Tuning a minibinder against a Tepidicaulis flagellar protein

The target is a flagellar protein from Tepidicaulis, or possibly one domain of it: MGLNIRLLHGDKCVINGAVITCKSQRTTLSVENFAQVIRAPEILDEKDVSTPTERVYFAVQLMLLEPARHDHHRIFFNTVMAQLLYAFENGEILELLHEAISFVEEEDFYQALKRLKRVLDYEKDLLGQMPALEVAG

The starting design is a minibinder of 67 residues: QSSSSEEARRKLALVAVLKSVALALGREAVEELRALVRKFFSDEEERERVYRIIEEEVRIHERRRRQ

In silico complex, binder last:
């Protein structure tokens, strides 16, 4: 299935672990067959990582970006994921976490990131409504 | 696929997470890991099997640290 990716100057995307930066004012890329893609708005910068959910999201990104260190990133992911599973009581959120774990086991990092993004969105919404809801410390 | 097949796959993935944490952190993680087993496994025989898996990984962790 074809996927069109529009990039402006300085935008990044990740395709099968390769980080691609647009050096011109703009470009459009077409991905003509299957690839694991992280588009610019889905990239979480390291400087923005603080909550446990952001840490597991970033760990999945690193599994894709740094395959030589996959085992290290997997252990970190599992350790923080255990904390999340312990802390959350919401059944819909727990299901998303379980799905993300399963997708990571299958090395489907794109689908794992999609599930974790929904958890991130949930946390952002709660923080906007309630000041005291952090999963871990 | 059936909901039973999805549940089995979910449980296998969860056990992989528990093993990974037990191996990496050892005894200090056991209380938290056992709490997760109680939270997500309802059958007592199944819980006992997972507890034994956790203890096995902890023993491996302890051997590595002593050697």
């Amino acid at each position: 299935m074809g996927l069109n990716i529009r990039l402006l100057h300085g935008d990044k995307c990740v395709i099968n672990g390769a980080v691609i930066t647009c050096k011109s004012q703009r470009t459009t890329l077409s991905v003509e067959n299957f690839a694991q893609v992280i588009r610019a708005p889905e990239i979480l910068d390291e400087k923005d990582v603080s909550t446990p959910t952001e840490r597991v999201y970033f760990a999945v990104q690193l599994m894709l970006l740094e395959p030589a260190r996959h085992d290290h990133h997997r252990i970190f992911f599992n350790t923080v994921m255990a904390q999340l599973l312990y802390a959350f009581e919401n059944g819909e959120i727990l299901e998303l976490l379980h799905e993300a774990i399963s997708f990571v086991e299958e090395e489907d990092f794109y689908q794992a990131l999609k599930r974790l993004k929904r958890v991130l969105d949930y946390e952002k919404d709660l923080l906007g409504q309630m000041p005291a809801l952090e999963v871990a410390g | 696929q059936s909901s039973s097949s999805e549940e089995a796959r979910r449980k296998l993935a969860l056990v992989a997470v528990l093993k990974s944490v037990a191996l990496a952190l050892g005894r200090e993680a056991v209380e938290e890991l056992r709490a997760l087993v109680r939270k997500f496994f309802s059958d007592e025989e199944e819980r006992e099997r997972v507890y034994r898996i956790i203890e096995e990984e902890v023993r491996i962790h302890e051997r590595r640290r002593r050697q």

The site is mostly helical, running from Ile75 to Glu105 of the target. On the binder's first helix, Arg10, Ala13, Val17, Ser20 and Val21 face target residues Glu95, His98, Ile101 and Asn78. On its second, Ala35, Leu36, Lys39 and Phe40 meet the target's Ala82, Leu85, Tyr86, Phe88, Glu89, Leu94 and His98.

Every structure and binding effect here is computed, not measured. Each mutant is built on the best design so far, called the reference, and compared with it. All mutations are in the binder.

1. We begin with V17L and V21P. Val17 rests against the target's Asn78 and Ile101, and Val21 also touches Asn78. Predicted affinity falls sharply, and the starting design remains the reference. The mutant has no reliable placement on the target. Proline lacks the backbone NH that a helix needs, which makes it the natural suspect, but the larger leucine could also contribute.

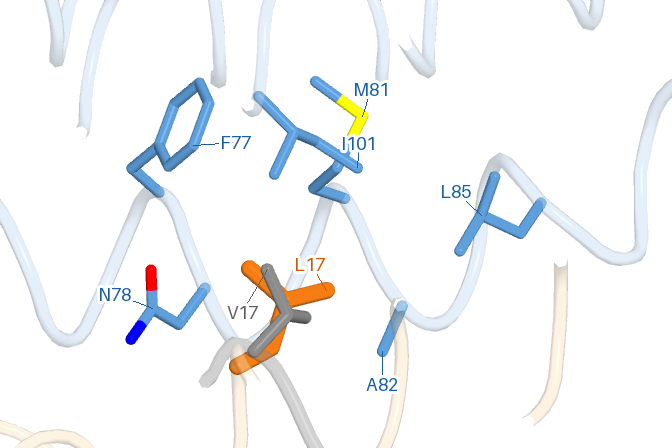
V17L near target Asn78 and Ile101, with the old side chain in gray, the new one in orange and the target's residues in blue. Each close-up shows one of several predicted models, with close polar atoms joined by dashes; the description keeps to bonds found in a majority of the models.

2. L36A shortens a leucine on the second helix that lies against the target's Ala82, Leu85 and Tyr86. The mutant is expected to be a much weaker binder, and no convincing complex emerges. Since this mutation stands alone, we can infer that the leucine matters: a methyl group probably leaves this hydrophobic patch unfilled.

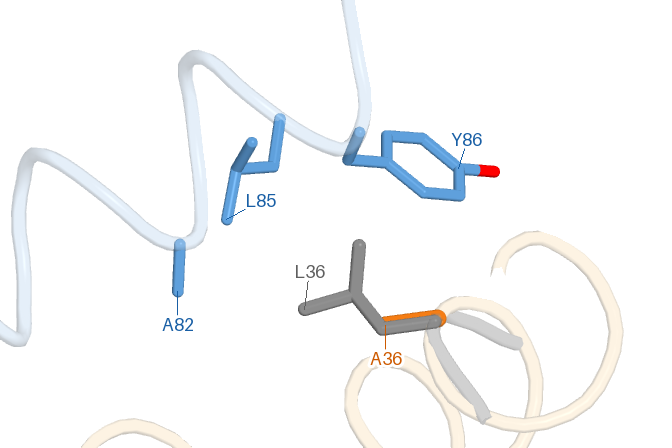
L36A overlaid on the reference pose, beside target Ala82, Leu85 and Tyr86.

3. F40H exchanges one ring for another, where Phe40 nestles against the target's Leu85, Leu94 and His98. By the score, the mutant is far inferior. Histidine still touches the same residues, so the contacts alone do not explain the loss. Its smaller, more polar ring may be costly to bury between leucines.

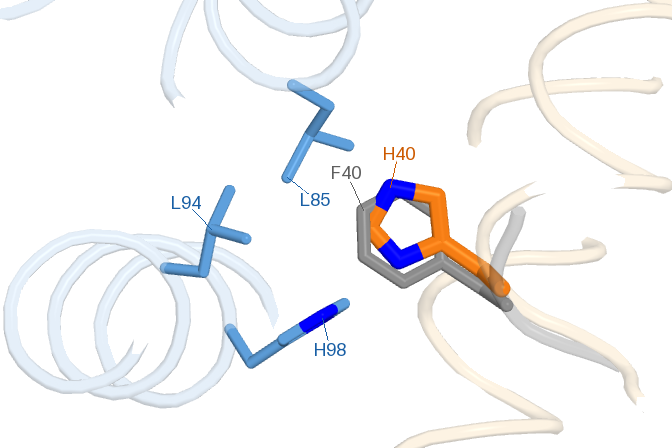
F40H with target Leu85, Leu94 and His98.

4. Next come R10Y and V17K. Arg10 forms a salt bridge with the target's Glu95 and leans on His98, while Val17 covers Asn78 and Ile101. The modelled interaction gets much weaker, leaving the binder's position uncertain. Tyrosine cannot keep the charge pair, and lysine brings a charge to the greasy side chain of Ile101. Either could be responsible.

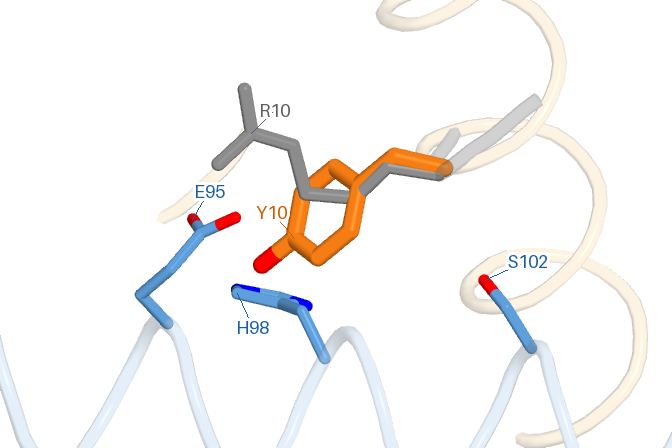
R10Y overlaid on the reference pose, near target Glu95 and His98.

5. S20R and V21S both alter the binder's contact with the target's Asn78, which Ser20 hydrogen-bonds to and Val21 touches. There is a large fall in predicted affinity, with no trustworthy complex to inspect. Arginine may be too bulky for the serine's place, while serine at 21 gives up nonpolar surface. We cannot separate these effects.

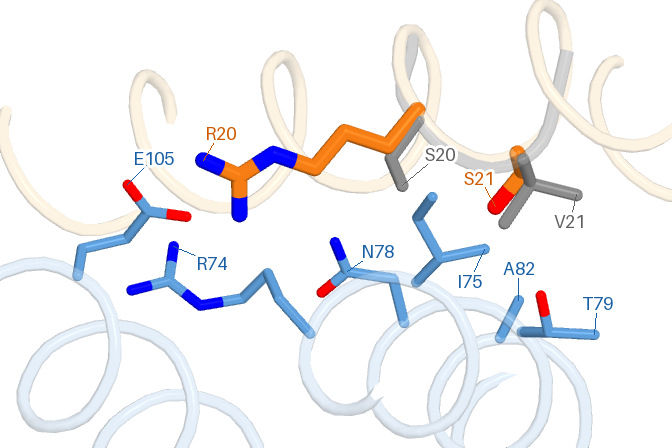
S20R and V21S overlaid on the reference pose, near target Ile75, Asn78 and Thr79.

6. A16E and V21I each enlarge a side chain. Ala16 only grazes the target's Glu105, and Val21 sits against Asn78. This mutant is inferior by the score. Glu16 now lies against Glu105, and Ile21 reaches Thr79 as well as Asn78. The added contact may be outweighed by repulsion between neighboring carboxylates, although the isoleucine is not tested alone.

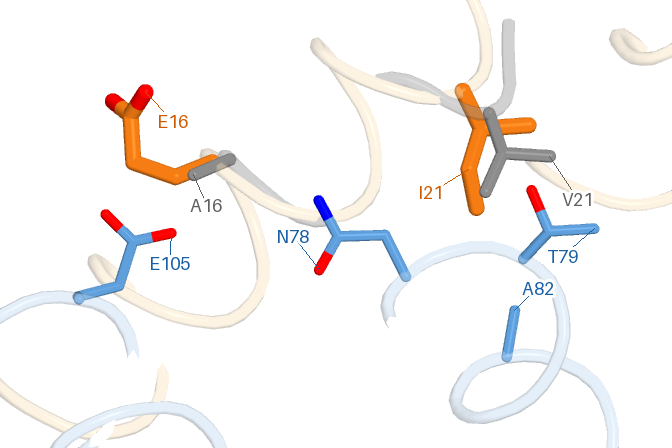
V21I and A16E with target Asn78, Thr79 and Glu105.

7. E32N replaces a glutamate that just brushes the target's Ala82 and Gln83. Predicted affinity is essentially unchanged, and we keep the reference. The shorter, neutral asparagine makes no lasting contact with the target, which suggests that the glutamate and its charge contribute little.

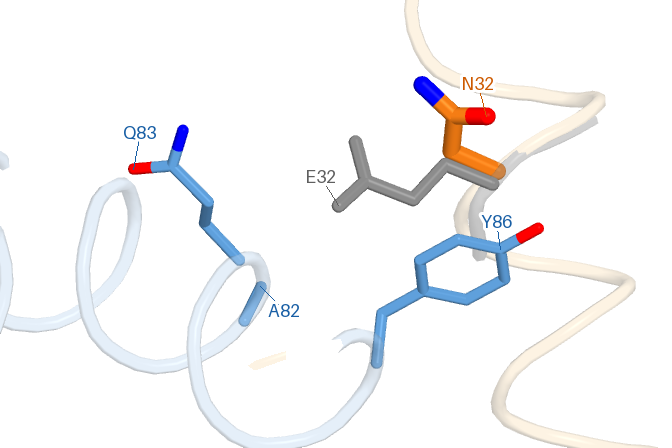
E32N near target Ala82, Gln83 and Tyr86.

8. Now consider A35G with L36Y. Ala35 touches the target's Tyr86, and Leu36 fills the space by Ala82, Leu85 and Tyr86. We get a design expected to bind far more weakly, with no well-defined docking. Glycine tends to loosen a helix, and tyrosine may crowd the leucine's space. Together with L36A, this hints that position 36 needs a close fit, though the glycine clouds the comparison.

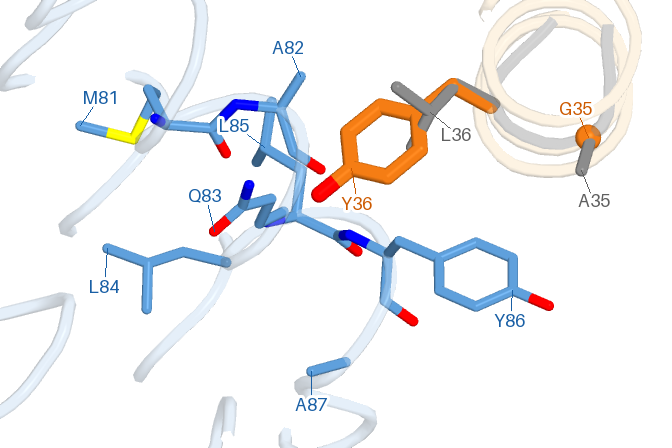
L36Y and A35G overlaid on the reference pose, by target Ala82, Leu85 and Tyr86.

9. A13N and A16H put polar groups on the first helix. Ala13 lies against the target's Ile101, and Ala16 has only a glancing contact with Glu105. The modelled interaction gets stronger, and this mutant becomes the reference, with both mutations carried forward. Asn13 hydrogen-bonds to the target's Ser102, and His16 to Glu105. These side chains seem to reach polar partners that alanine cannot engage, but the credit belongs to the pair.

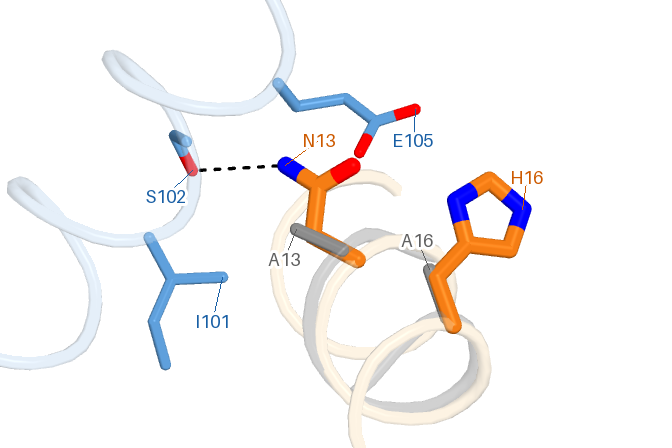
A13N and A16H with target Ile101, Ser102 and Glu105.

10. N13D turns the amide that hydrogen-bonds to the target's Ser102 into a carboxylate of nearly the same shape. Predicted affinity falls steeply, and the complex can no longer be modelled with confidence. Aspartate has no side-chain hydrogen to donate, and it brings a negative charge near the target's Glu105. Chemistry is therefore a likelier cause than size.

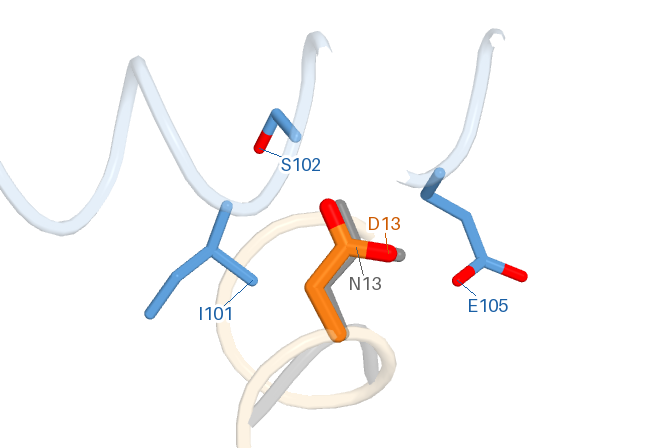
N13D overlaid on the reference pose, near target Ser102 and Glu105.

11. K39S and F40M change neighbors on the second helix. Lys39 hydrogen-bonds to the target backbone at Leu85, Tyr86 and Phe88 and forms a salt bridge with Glu89. Phe40 contacts Leu85, Leu94 and His98. The score rates this mutant as greatly inferior, and it finds no dependable binding position. Serine is probably too short to replace the lysine's bonds, and methionine, though hydrophobic, lacks the flat ring. Their separate costs are unknown.

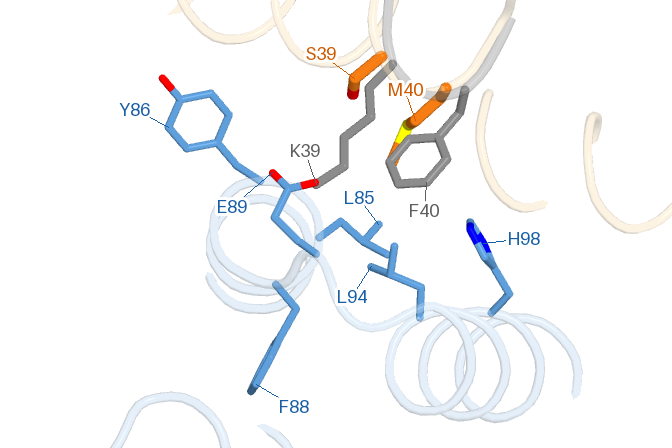
F40M and K39S overlaid on the reference pose, with target Leu85, Tyr86, Phe88, Glu89 and Leu94.

12. R10Y returns, this time with S20Y. Arg10 pairs with the target's Glu95 and touches His98, while Ser20 hydrogen-bonds to Asn78. The result is expected to be a considerably weaker binder. Tyr10 hydrogen-bonds to Glu95 and still touches His98, but the salt bridge is gone. Tyr20 spreads over the target's Arg74, Ile75 and Asn78 without the serine's hydrogen bond. The whole binder shifts, perhaps to make room for the rings at the expense of its earlier fit.

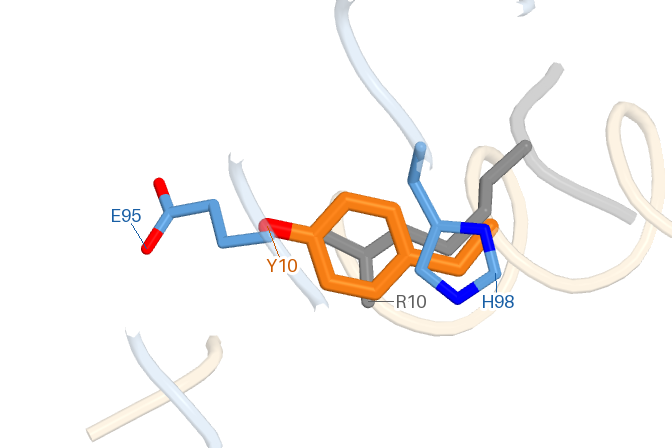
R10Y with target Glu95 and His98.

13. With E32M we revisit the glutamate that skims the target's Ala82 and Gln83. Predicted affinity rises, so Met32 is carried forward in a new reference. The methionine settles against Ala82, Gln83 and Tyr86, while elsewhere the binder's His16 loses its hydrogen bond to Glu105. Asparagine also removed the charge here, to no effect, so the gain probably comes from a long nonpolar side chain extending the patch around the binder's Leu36.

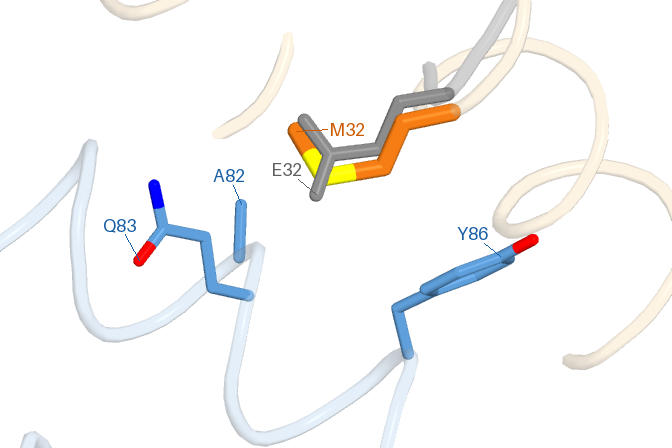
E32M with target Ala82, Gln83 and Tyr86.

14. We try F40H again on the current reference, where Phe40 still lies against the target's Leu85, Leu94 and His98. The modelled interaction becomes far weaker. This time histidine hydrogen-bonds to His98 and touches Leu94, but loses Leu85. With or without that bond, a polar ring appears to be a poor substitute in this hydrophobic spot.

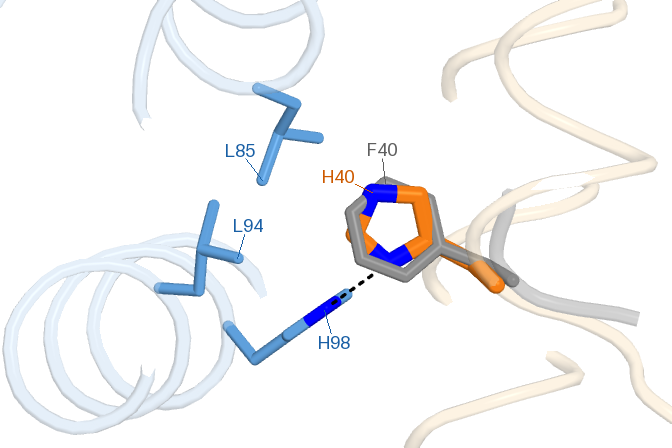
F40H beside target Leu85, Leu94 and His98.

15. R9Q removes a positive charge from the first helix, at an arginine with no persistent target contact. The mutant is level with the reference by the score, and Arg9 stays. Glutamine makes no stable contact either, so this position seems to lie outside the working interface.

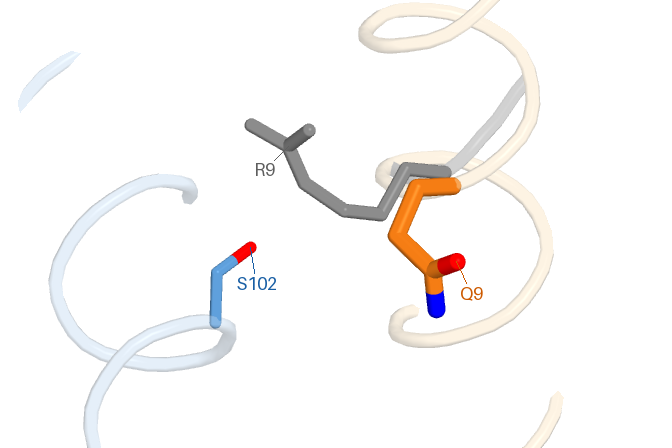
R9Q with target Ser102.

16. One residue along, R10E reverses the charge of the arginine that pairs with the target's Glu95 and rests on His98. Predicted affinity falls a long way, and no credible complex is found. An attraction to Glu95 has probably become a repulsion. This single mutation shows that the position matters, which the earlier tyrosine pairs could only suggest.

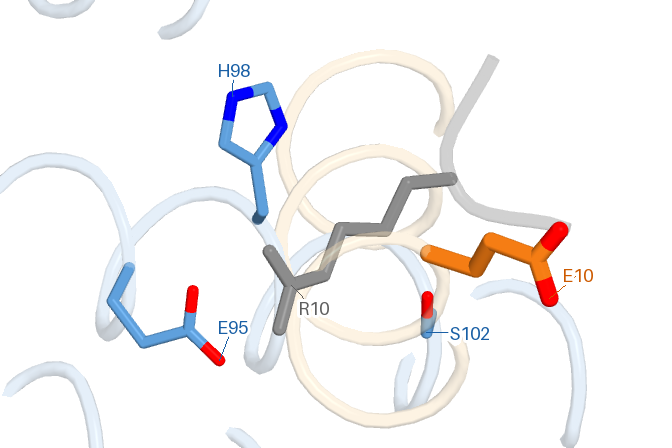
R10E overlaid on the reference pose, near target Glu95 and His98.

17. N13K is paired with S20N. In the reference, Asn13 hydrogen-bonds to the target's Ser102 and touches Glu105, and Ser20 hydrogen-bonds to Asn78. The mutant is expected to be a weaker binder, so the reference stands. Lys13 touches Ser102 and Glu105 and gains a salt bridge to the target's Glu106, but loses the Ser102 hydrogen bond. Asn20 keeps a bond to Asn78 and also reaches Ile75, and the binder's His16 regains its bond to Glu105. These contacts do not readily explain the decline, and either mutation could be the cause.

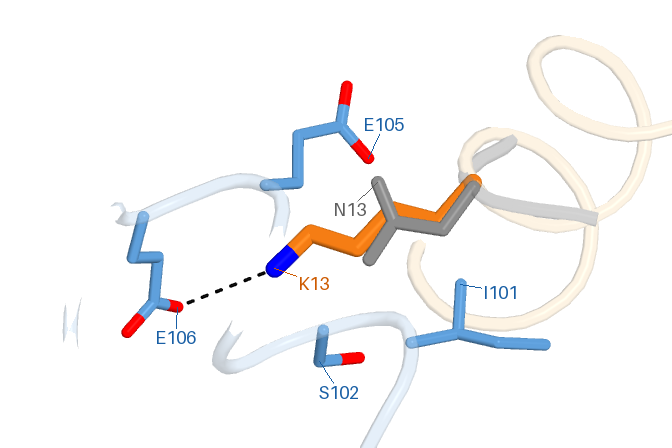
N13K with target Ser102, Glu105 and Glu106.

The best design overall is mutant 13, which carries A13N, A16H and E32M. Its interface is modelled with confidence, and it is expected to be a much stronger binder than the starting design.

Its sequence is: QSSSSEEARRKLNLVHVLKSVALALGREAVEMLRALVRKFFSDEEERERVYRIIEEEVRIHERRRRQ

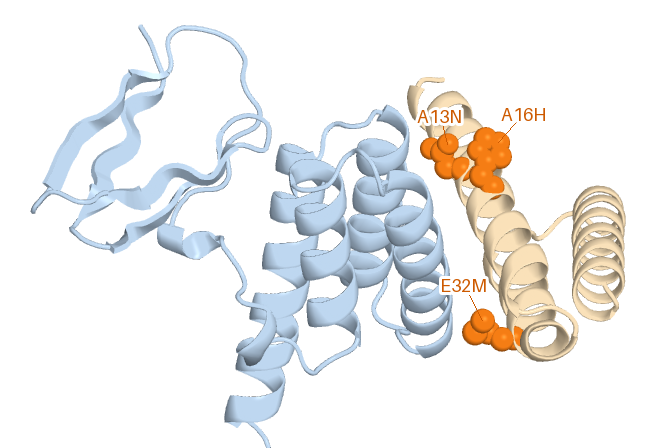
The final complex, with the target in pale blue, the binder in pale orange and the side chains that differ from the start as orange spheres.

So what does this target want? The predictions favor a hydrophobic face on the binder's second helix: leucine at 36 against the target's Ala82, Leu85 and Tyr86, phenylalanine at 40 against Leu85, Leu94 and His98, and methionine at 32 to extend the coverage. Ala35 and the backbone-bonding Lys39 complete that face, though each is tested only in a pair.

On the first helix, they favor arginine at 10 opposite the target's Glu95, and neutral asparagine at 13 to bond with Ser102. His16 arrives with Asn13, but its own value is unresolved. Around the target's Asn78 and Ile101, the compact Val17, Ser20 and Val21 remain the best-supported choices, again on evidence from paired mutations.

The predictions argue against acidic side chains at 10 and 13, and probably 16, where the target presents glutamates. They also disfavor a small residue at 36, a polar ring at 40 and, less certainly, proline or glycine within the helices and bulky replacements at 20 or 36.